Student: What surface does this 64-residue minibinder cover on its target, dual specificity protein phosphatase 1 from the grass family?

The target is: MLLAVEERGSFSVQWKGLYLGSVGAALNNEALKSLNITHILVVARSLNPAFPAEFTYKKIEVLDSPDTDLGKHFGECFTFIDEGICTGGNVLVHCFAGRSRSVTVILAYLMKKHQMSLQSAMSLVRSKRPQIAPNAGFISQLVNFEKSLQGLVST

The starting binder is: QDLKNFSDEELYELFDKIEKEYEKEIEENGTSKTFTYETMKIYLKKLGVPPENYEYIIKFLNKQ

In silico complex, binder last:
């Protein structure tokens, strides 16, 4: 089952429809269609689009390793997510288990797009999906990303 | 059908093992098949999971 990640309130309607899930959720064609998913962001090296004729895909080819530079991909991920939402569709962001790579992208998106601290973004996503566990390298990259967002303001 | 003995953490460790095995096979054979529920069953079998547990494990992953 897909877990929705959305901001509260009628004032943030365009943020609705951002979904986080596993490869298992991404294989469930009926659920994807029932949730009006139109865009699927795959954050994994070896997971290929399951339904390439039915959905718009982008793939970020990365392993779940502390040594993986996921932060260099944040910008292209944000562009793809915004494209899906702006065209009136819903976006699934997934990796294998939905616990680390896809979570890291979602947290970065909330921090950039909604001006959330890492702590606030983490609390929000964990409240909806208690199993999240970004690896330590990704946590470090998110801390650095937070600093860069604050540095653009404070420095 | 009942998997009360599998903790969530044991299932997450199992999924990590499955992905690592899948990545290894892709690296060695150079082909990119689409990962499917049948792919999942193949690796569950290789890891020694009894077949009566497959449906529960796949449904657990689907809920993630």
């Amino acid at each position: 089952m897909l877990l929705a990640v959305e901001e509260r309130g009628s004032f943030s309607v365009q943020w609705k429809g951002l979904y986080l899930g596993s490869v298992g959720a991404a294989l469930n064609n009926e659920a994807l269609k029932s949730l009006n998913i139109t865009h699927i962001l795959v954050v994994a090296r070896s997971l290929n689009p399951a339904f390439p004729a039915e959905f718009t895909y982008k793939k970020i080819e990365v392993l779940d390793s502390p040594d993986t530079d996921l932060g260099k991909h944040f910008g292209e991920c944000f562009t793809f997510i915004d494209e899906g939402i702006c065209t009136g569709g819903n976006v699934l962001v997934h990796c294998f288990a939905g616990r680390s790579r896809s979570v890291t992208v979602i947290l970065a998106y909330l921090m950039k797009k909604h001006q959330m601290s890492l702590q606030s973004a983490m609390s929000l996503v964990r409240s909806k999906r208690p199993q999240i566990a970004p690896n330590a390298g990704f946590i470090s990259q998110l801390v650095n990303f937070e600093k860069s967002l604050q540095g653009l303001v404070s420095t | 059908q009942d998997l009360k003995n599998f903790s969530d953490e044991e299932l997450y460790e199992l999924f990590d093992k499955i992905e690592k095995e899948y990545e290894k096979e892709i690296e060695e054979n150079g082909t990119s098949k689409t990962f499917t529920y049948e792919t999942m069953k193949i690796y569950l079998k290789k890891l020694g999971v009894p077949p009566e547990n497959y449906e529960y494990i796949i449904k657990f992953l689907n809920k993630q």

Tutor: It covers a hydrophobic patch formed by the target's V23, L27, L47 and F96, bordered by polar groups that include R45, R99, R101 and R129. Much of this surface consists of loops. All structures and outcomes here are computed predictions, with no experimental measurement behind them. Each trial modifies the best design so far, called the baseline.

Student: The first trial combines F15S and Q64E. What do the original residues touch?

Tutor: F15, in the binder's first helix, rests against target F96, while the terminal Q64 hydrogen-bonds to target S22, R129 and Q131. The pair gives a predicted loss. E64 forms a salt bridge with target R129, but S15 only grazes F96, and binder L61 loses its hold on target S22 and G24. Lost packing may outweigh the new charge pair, though the substitutions cannot be judged separately.

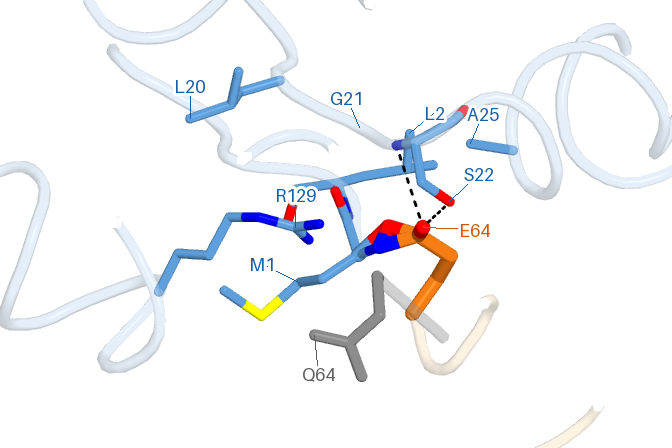
Q64E is shown near target M1, S22 and R129, with the old side chain gray, the new one orange and target residues blue. Each close-up shows one of several predicted models, with close polar atoms joined by dashes; only those that persist from model to model count as bonds in the text.

Student: What about E9Q with F35W?

Tutor: Binder E9 forms a salt bridge with target R99, and F35 reaches from a binder loop to target V23, L47 and F96. Predicted binding is weaker. W35 keeps those partners, but Q9 hardly reaches R99, and binder I18 comes away from F96. Either the missing charge or the bulkier ring could be responsible.

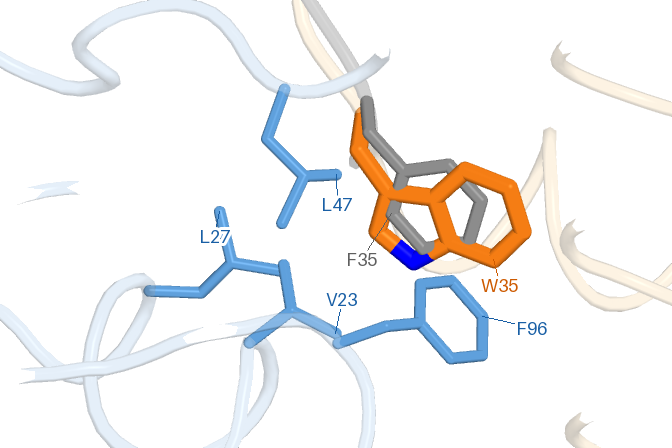
F35W is shown among target V23, L27, L47 and F96.

Student: Binder Y12 lies against target R99 and Q131. How does Y12F fare?

Tutor: It is about level by the score, so the baseline stays. F12 meets both residues too, suggesting that the hydroxyl adds little.

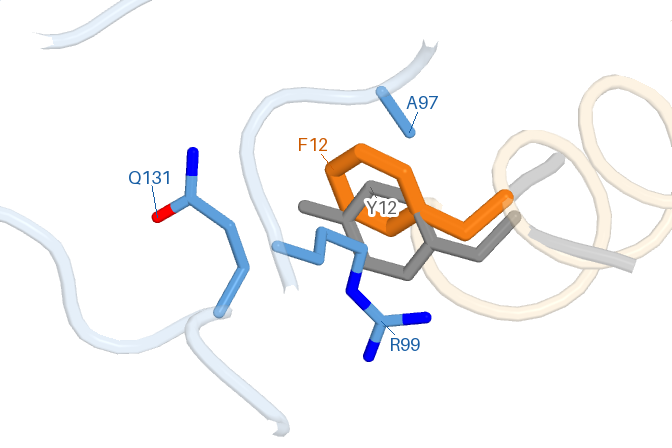
Y12F appears beside target A97, R99 and Q131.

Student: I26, in the binder's first helix, just brushes target S46. What does I26L do?

Tutor: Predicted binding is essentially unchanged. Leucine sits more fully against S46, while binder E23 loses a hydrogen bond to that serine. The effects may offset each other, or both may be minor.

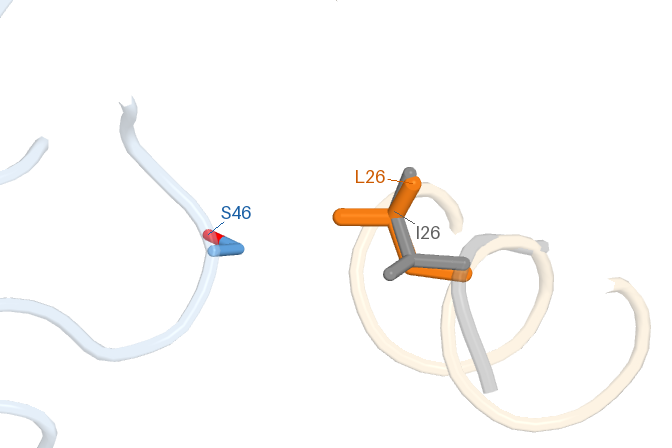
I26L is drawn with target S46.

Student: And I26V, starting from the same light contact?

Tutor: It is expected neither to help nor to hurt, and I26 stays. Valine also settles against target S46, so this position seems tolerant of different aliphatic shapes.

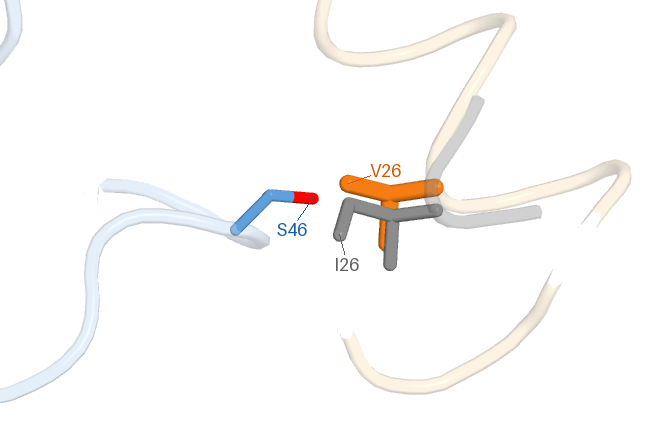
I26V is drawn with target S46.

Student: E9Y and F15Y change the binder's partners for target R99 and F96, respectively. What happens?

Tutor: This design is expected to be a weaker binder. Y15 still lies against F96, but Y9 has no lasting contact with the target. Losing the salt bridge is a plausible cause, although a new hydroxyl near the hydrophobic patch could also carry a cost.

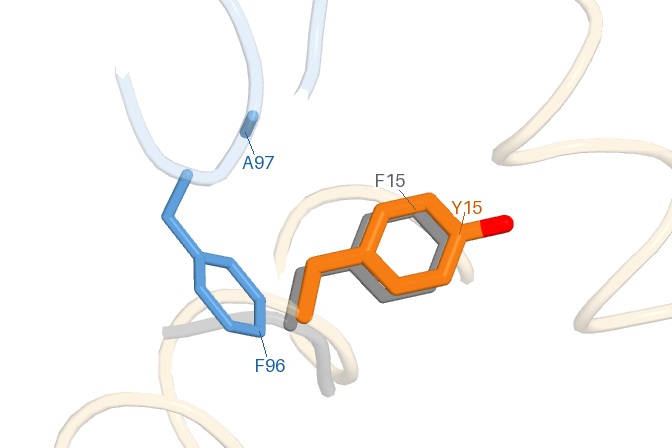
F15Y is shown next to target F96 and A97.

Student: Binder E19 touches target F96 and forms a salt bridge with target R101. What about E19S?

Tutor: That substitution is expected to hurt. Serine keeps contact with F96 but loses the salt bridge, and binder F15 slips off F96. Binder E23 now pairs with R101, and binder D16 with target R99, apparently without making up the difference. Glutamate probably suits this spot because its methylene groups can meet the ring while its charged tip reaches the arginine.

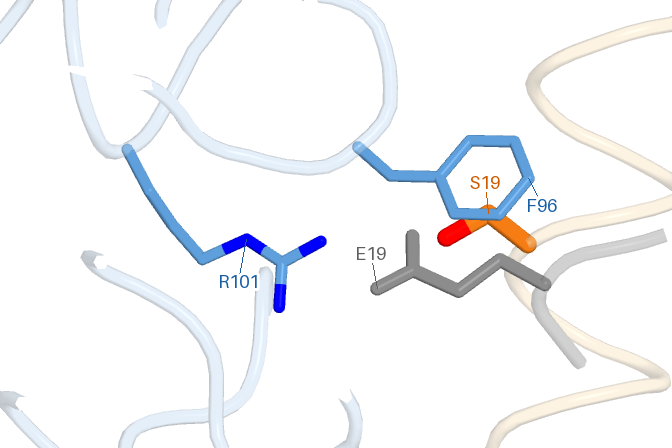
E19S appears with target F96 and R101.

Student: What does F35K do where the binder's ring meets target V23, L47 and F96?

Tutor: It brings a large predicted loss. Lysine gives up those contacts and merely skims target S46, while binder Y37 loses its hydrogen bond to the backbone of target G24. A charged group is costly to bury, so lysine is probably a poor cover for this nonpolar patch.

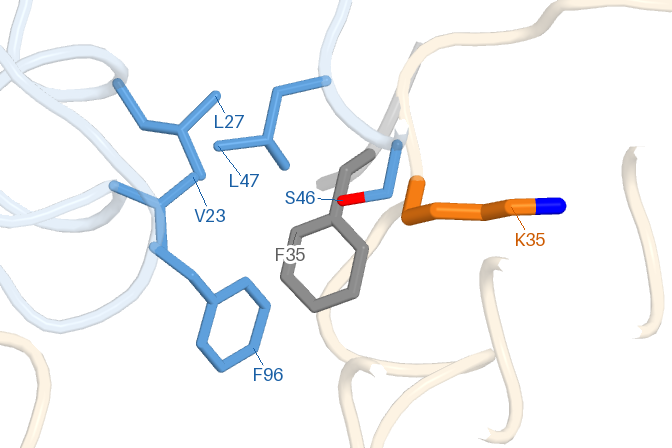
F35K is shown with target V23, L27, S46, L47 and F96.

Student: Binder Q64 hydrogen-bonds to target S22, R129 and Q131. How does Q64Y compare?

Tutor: It is inferior by the score. Of those bonds, only the one from the binder's backbone to R129 survives. Glutamine may fit this polar corner better than a bulky ring, since its flexible side chain ends in an amide that can both donate and accept hydrogen bonds.

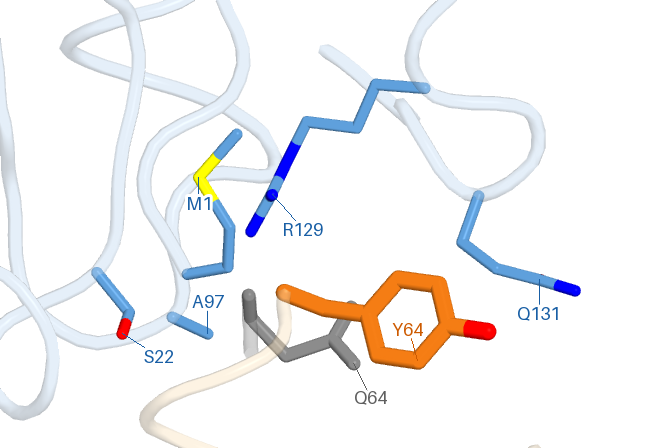
Q64Y is drawn near target S22, R129 and Q131.

Student: What about L61S with N62H, in the binder's third helix?

Tutor: L61 nestles against target S22 and G24, with a backbone hydrogen bond to S22. N62 touches G24 and bonds backbone to backbone with target M1. Together the substitutions weaken predicted binding. S61 keeps its backbone bond but loses the packing, and H62 makes only glancing contact with target G24, A25 and N28. The helix probably sits less snugly, through either change or both.

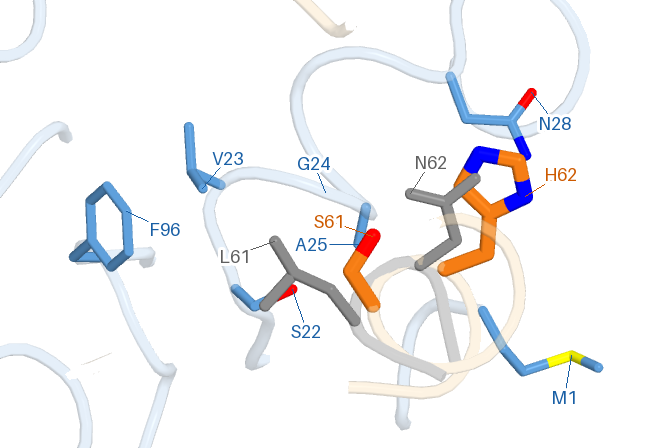
L61S and N62H appear with target residues including M1, S22, G24 and N28.

Student: Binder E27 forms a salt bridge with target R45. What follows from reversing its charge with E27K?

Tutor: Predicted binding hardly moves, and the baseline keeps E27. Lysine makes no stable target contact. The original pair may contribute little, as is common for salt bridges exposed to water.

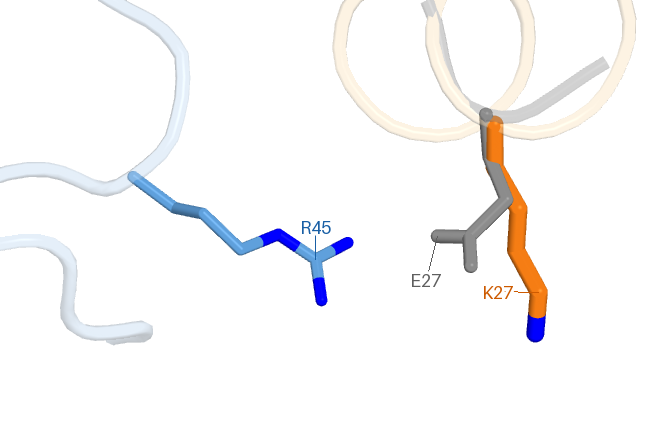
E27K is shown with target R45.

Student: I18, in the binder's first helix, leans on target F96. How does I18Q do?

Tutor: It is expected to be a much weaker binder. Glutamine still touches F96, but the binder shifts on the target, and its T34, Y37 and L61 each lose a contact. A polar amide in this hydrophobic cluster may disturb how the whole binder sits.

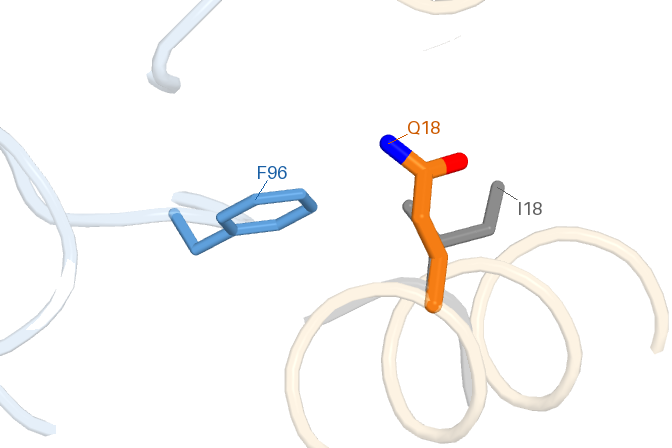
I18Q is drawn beside target F96.

Student: Binder E25 has no persistent contact with the target. What does E25Y change?

Tutor: The two designs are roughly tied by the score, so the substitution is set aside. Tyrosine finds no steady partner either, and although binder E23 adds packing against target S46, position 25 seems to lie outside the interface.

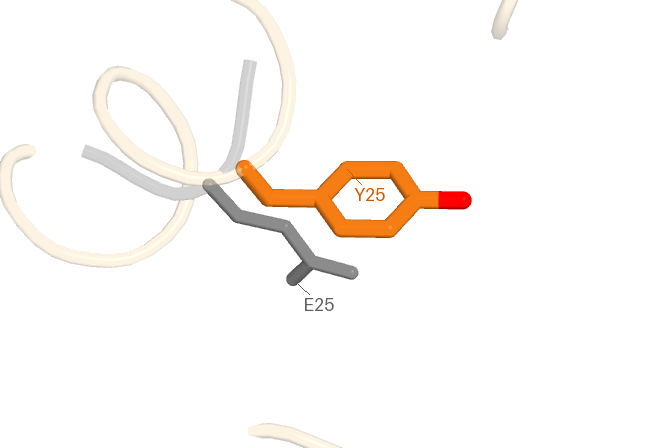
E25Y is shown with no target residue near enough to draw.

Student: What if I18A shortens the isoleucine that rests on target F96?

Tutor: The result is a predicted loss, though smaller than with glutamine. Alanine no longer reaches F96, and binder E23, L61 and N62 lose some packing. Taken together, the two variants suggest that position 18 needs both bulk and nonpolar character.

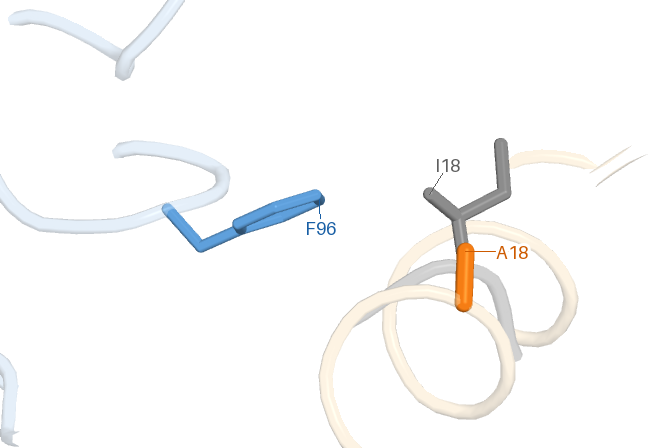
I18A is drawn beside target F96.

Student: And Y12N, replacing the ring that lies against target R99 and Q131?

Tutor: Predicted binding is weaker. Asparagine still meets R99 but loses Q131, and binder L61 and N62 each lose a contact. Since phenylalanine is tolerated here, the broad ring is probably what matters.

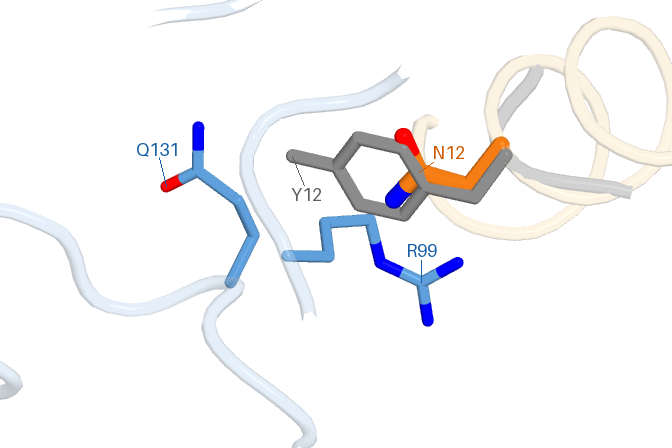
Y12N appears with target R99 and Q131.

Student: What about K33F together with N62K?

Tutor: K33, in a binder loop, only brushes target N48, while N62 touches target G24 and shares a backbone hydrogen bond with target M1. The pair yields a predicted gain, and both substitutions enter the baseline. The backbone of F33 hydrogen-bonds to N48, whereas K62 only skims target G24, A25 and N28. Binder Y37 gains packing against G24 and a hydrogen bond to the backbone of N28. The loop and second helix may be better seated, but neither substitution can be credited alone.

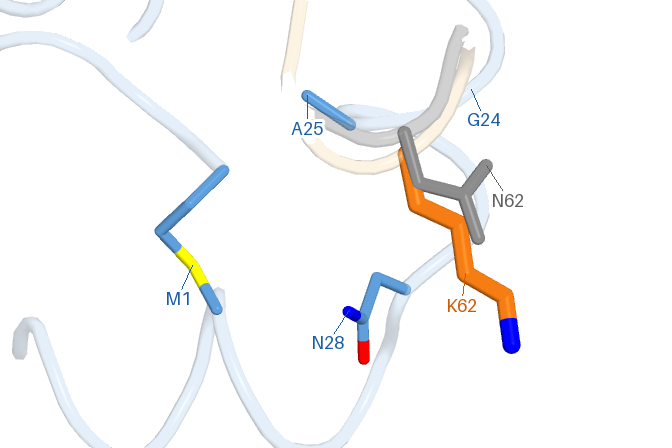
N62K is shown near target M1, G24, A25 and N28.

Student: On this baseline, Y22 in the binder's first helix rests against target S46. How does Y22M fare?

Tutor: It is superior by the score and is carried forward. Methionine keeps the S46 contact, and binder E19 now touches and hydrogen-bonds to that serine. However, binder E23 loses its salt bridge to target R45 and a hydrogen bond to S46, binder Y37 loses its bond to target G24, and binder D16 approaches the like-charged target D64. A slimmer, flexible side chain may let the helix settle differently, but these mixed contacts do not clearly explain the predicted gain.

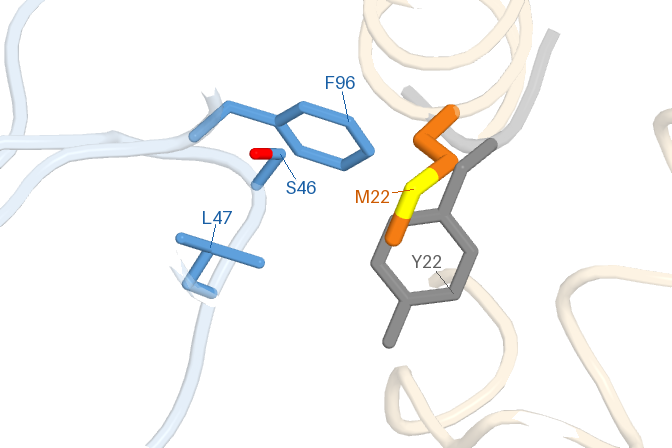
Y22M is drawn with target S46, L47 and F96.

Student: Which design is best overall?

Tutor: The one carrying Y22M, K33F and N62K. It is expected to be a much stronger binder than the starting design, and its interface is modelled with confidence.

Its sequence is: QDLKNFSDEELYELFDKIEKEMEKEIEENGTSFTFTYETMKIYLKKLGVPPENYEYIIKFLKKQ

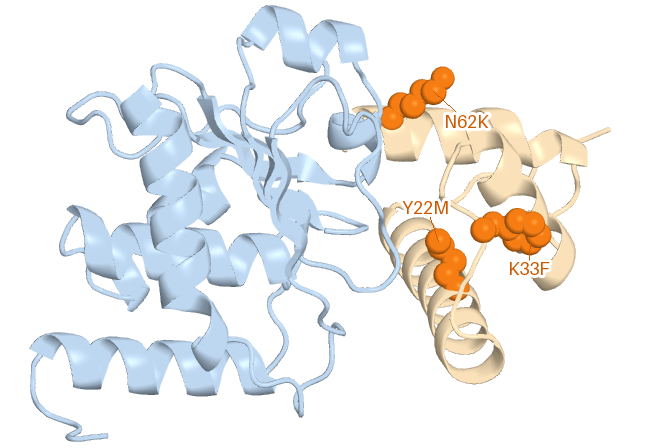
The whole final complex is shown with the target pale blue, the binder pale orange and the side chains changed by Y22M, K33F and N62K as orange spheres.

Student: So what does this target want from a binder?

Tutor: The predictions favor hydrophobic cover for target V23, L47 and F96, supplied chiefly by binder F35 and I18, with F15 alongside. Around that core, they favor an aromatic ring at binder position 12 against target R99 and Q131, glutamate at 19 for target R101, and methionine over tyrosine at 22 beside target S46.

At the binder's far end, they favor keeping Q64 for its hydrogen bonds and probably L61 for its packing. Support for binder E9, F15 and L61 comes only from paired substitutions, and F33 and K62 are likewise favored only as a pair. Binder positions 25, 26 and 27 tolerate the changes tried.

Above all, the predictions argue against putting charged or polar side chains into the hydrophobic core, as with lysine at 35 or glutamine at 18. They also disfavor shrinking binder residues 12, 18 or 19 to small side chains that no longer reach all their target partners.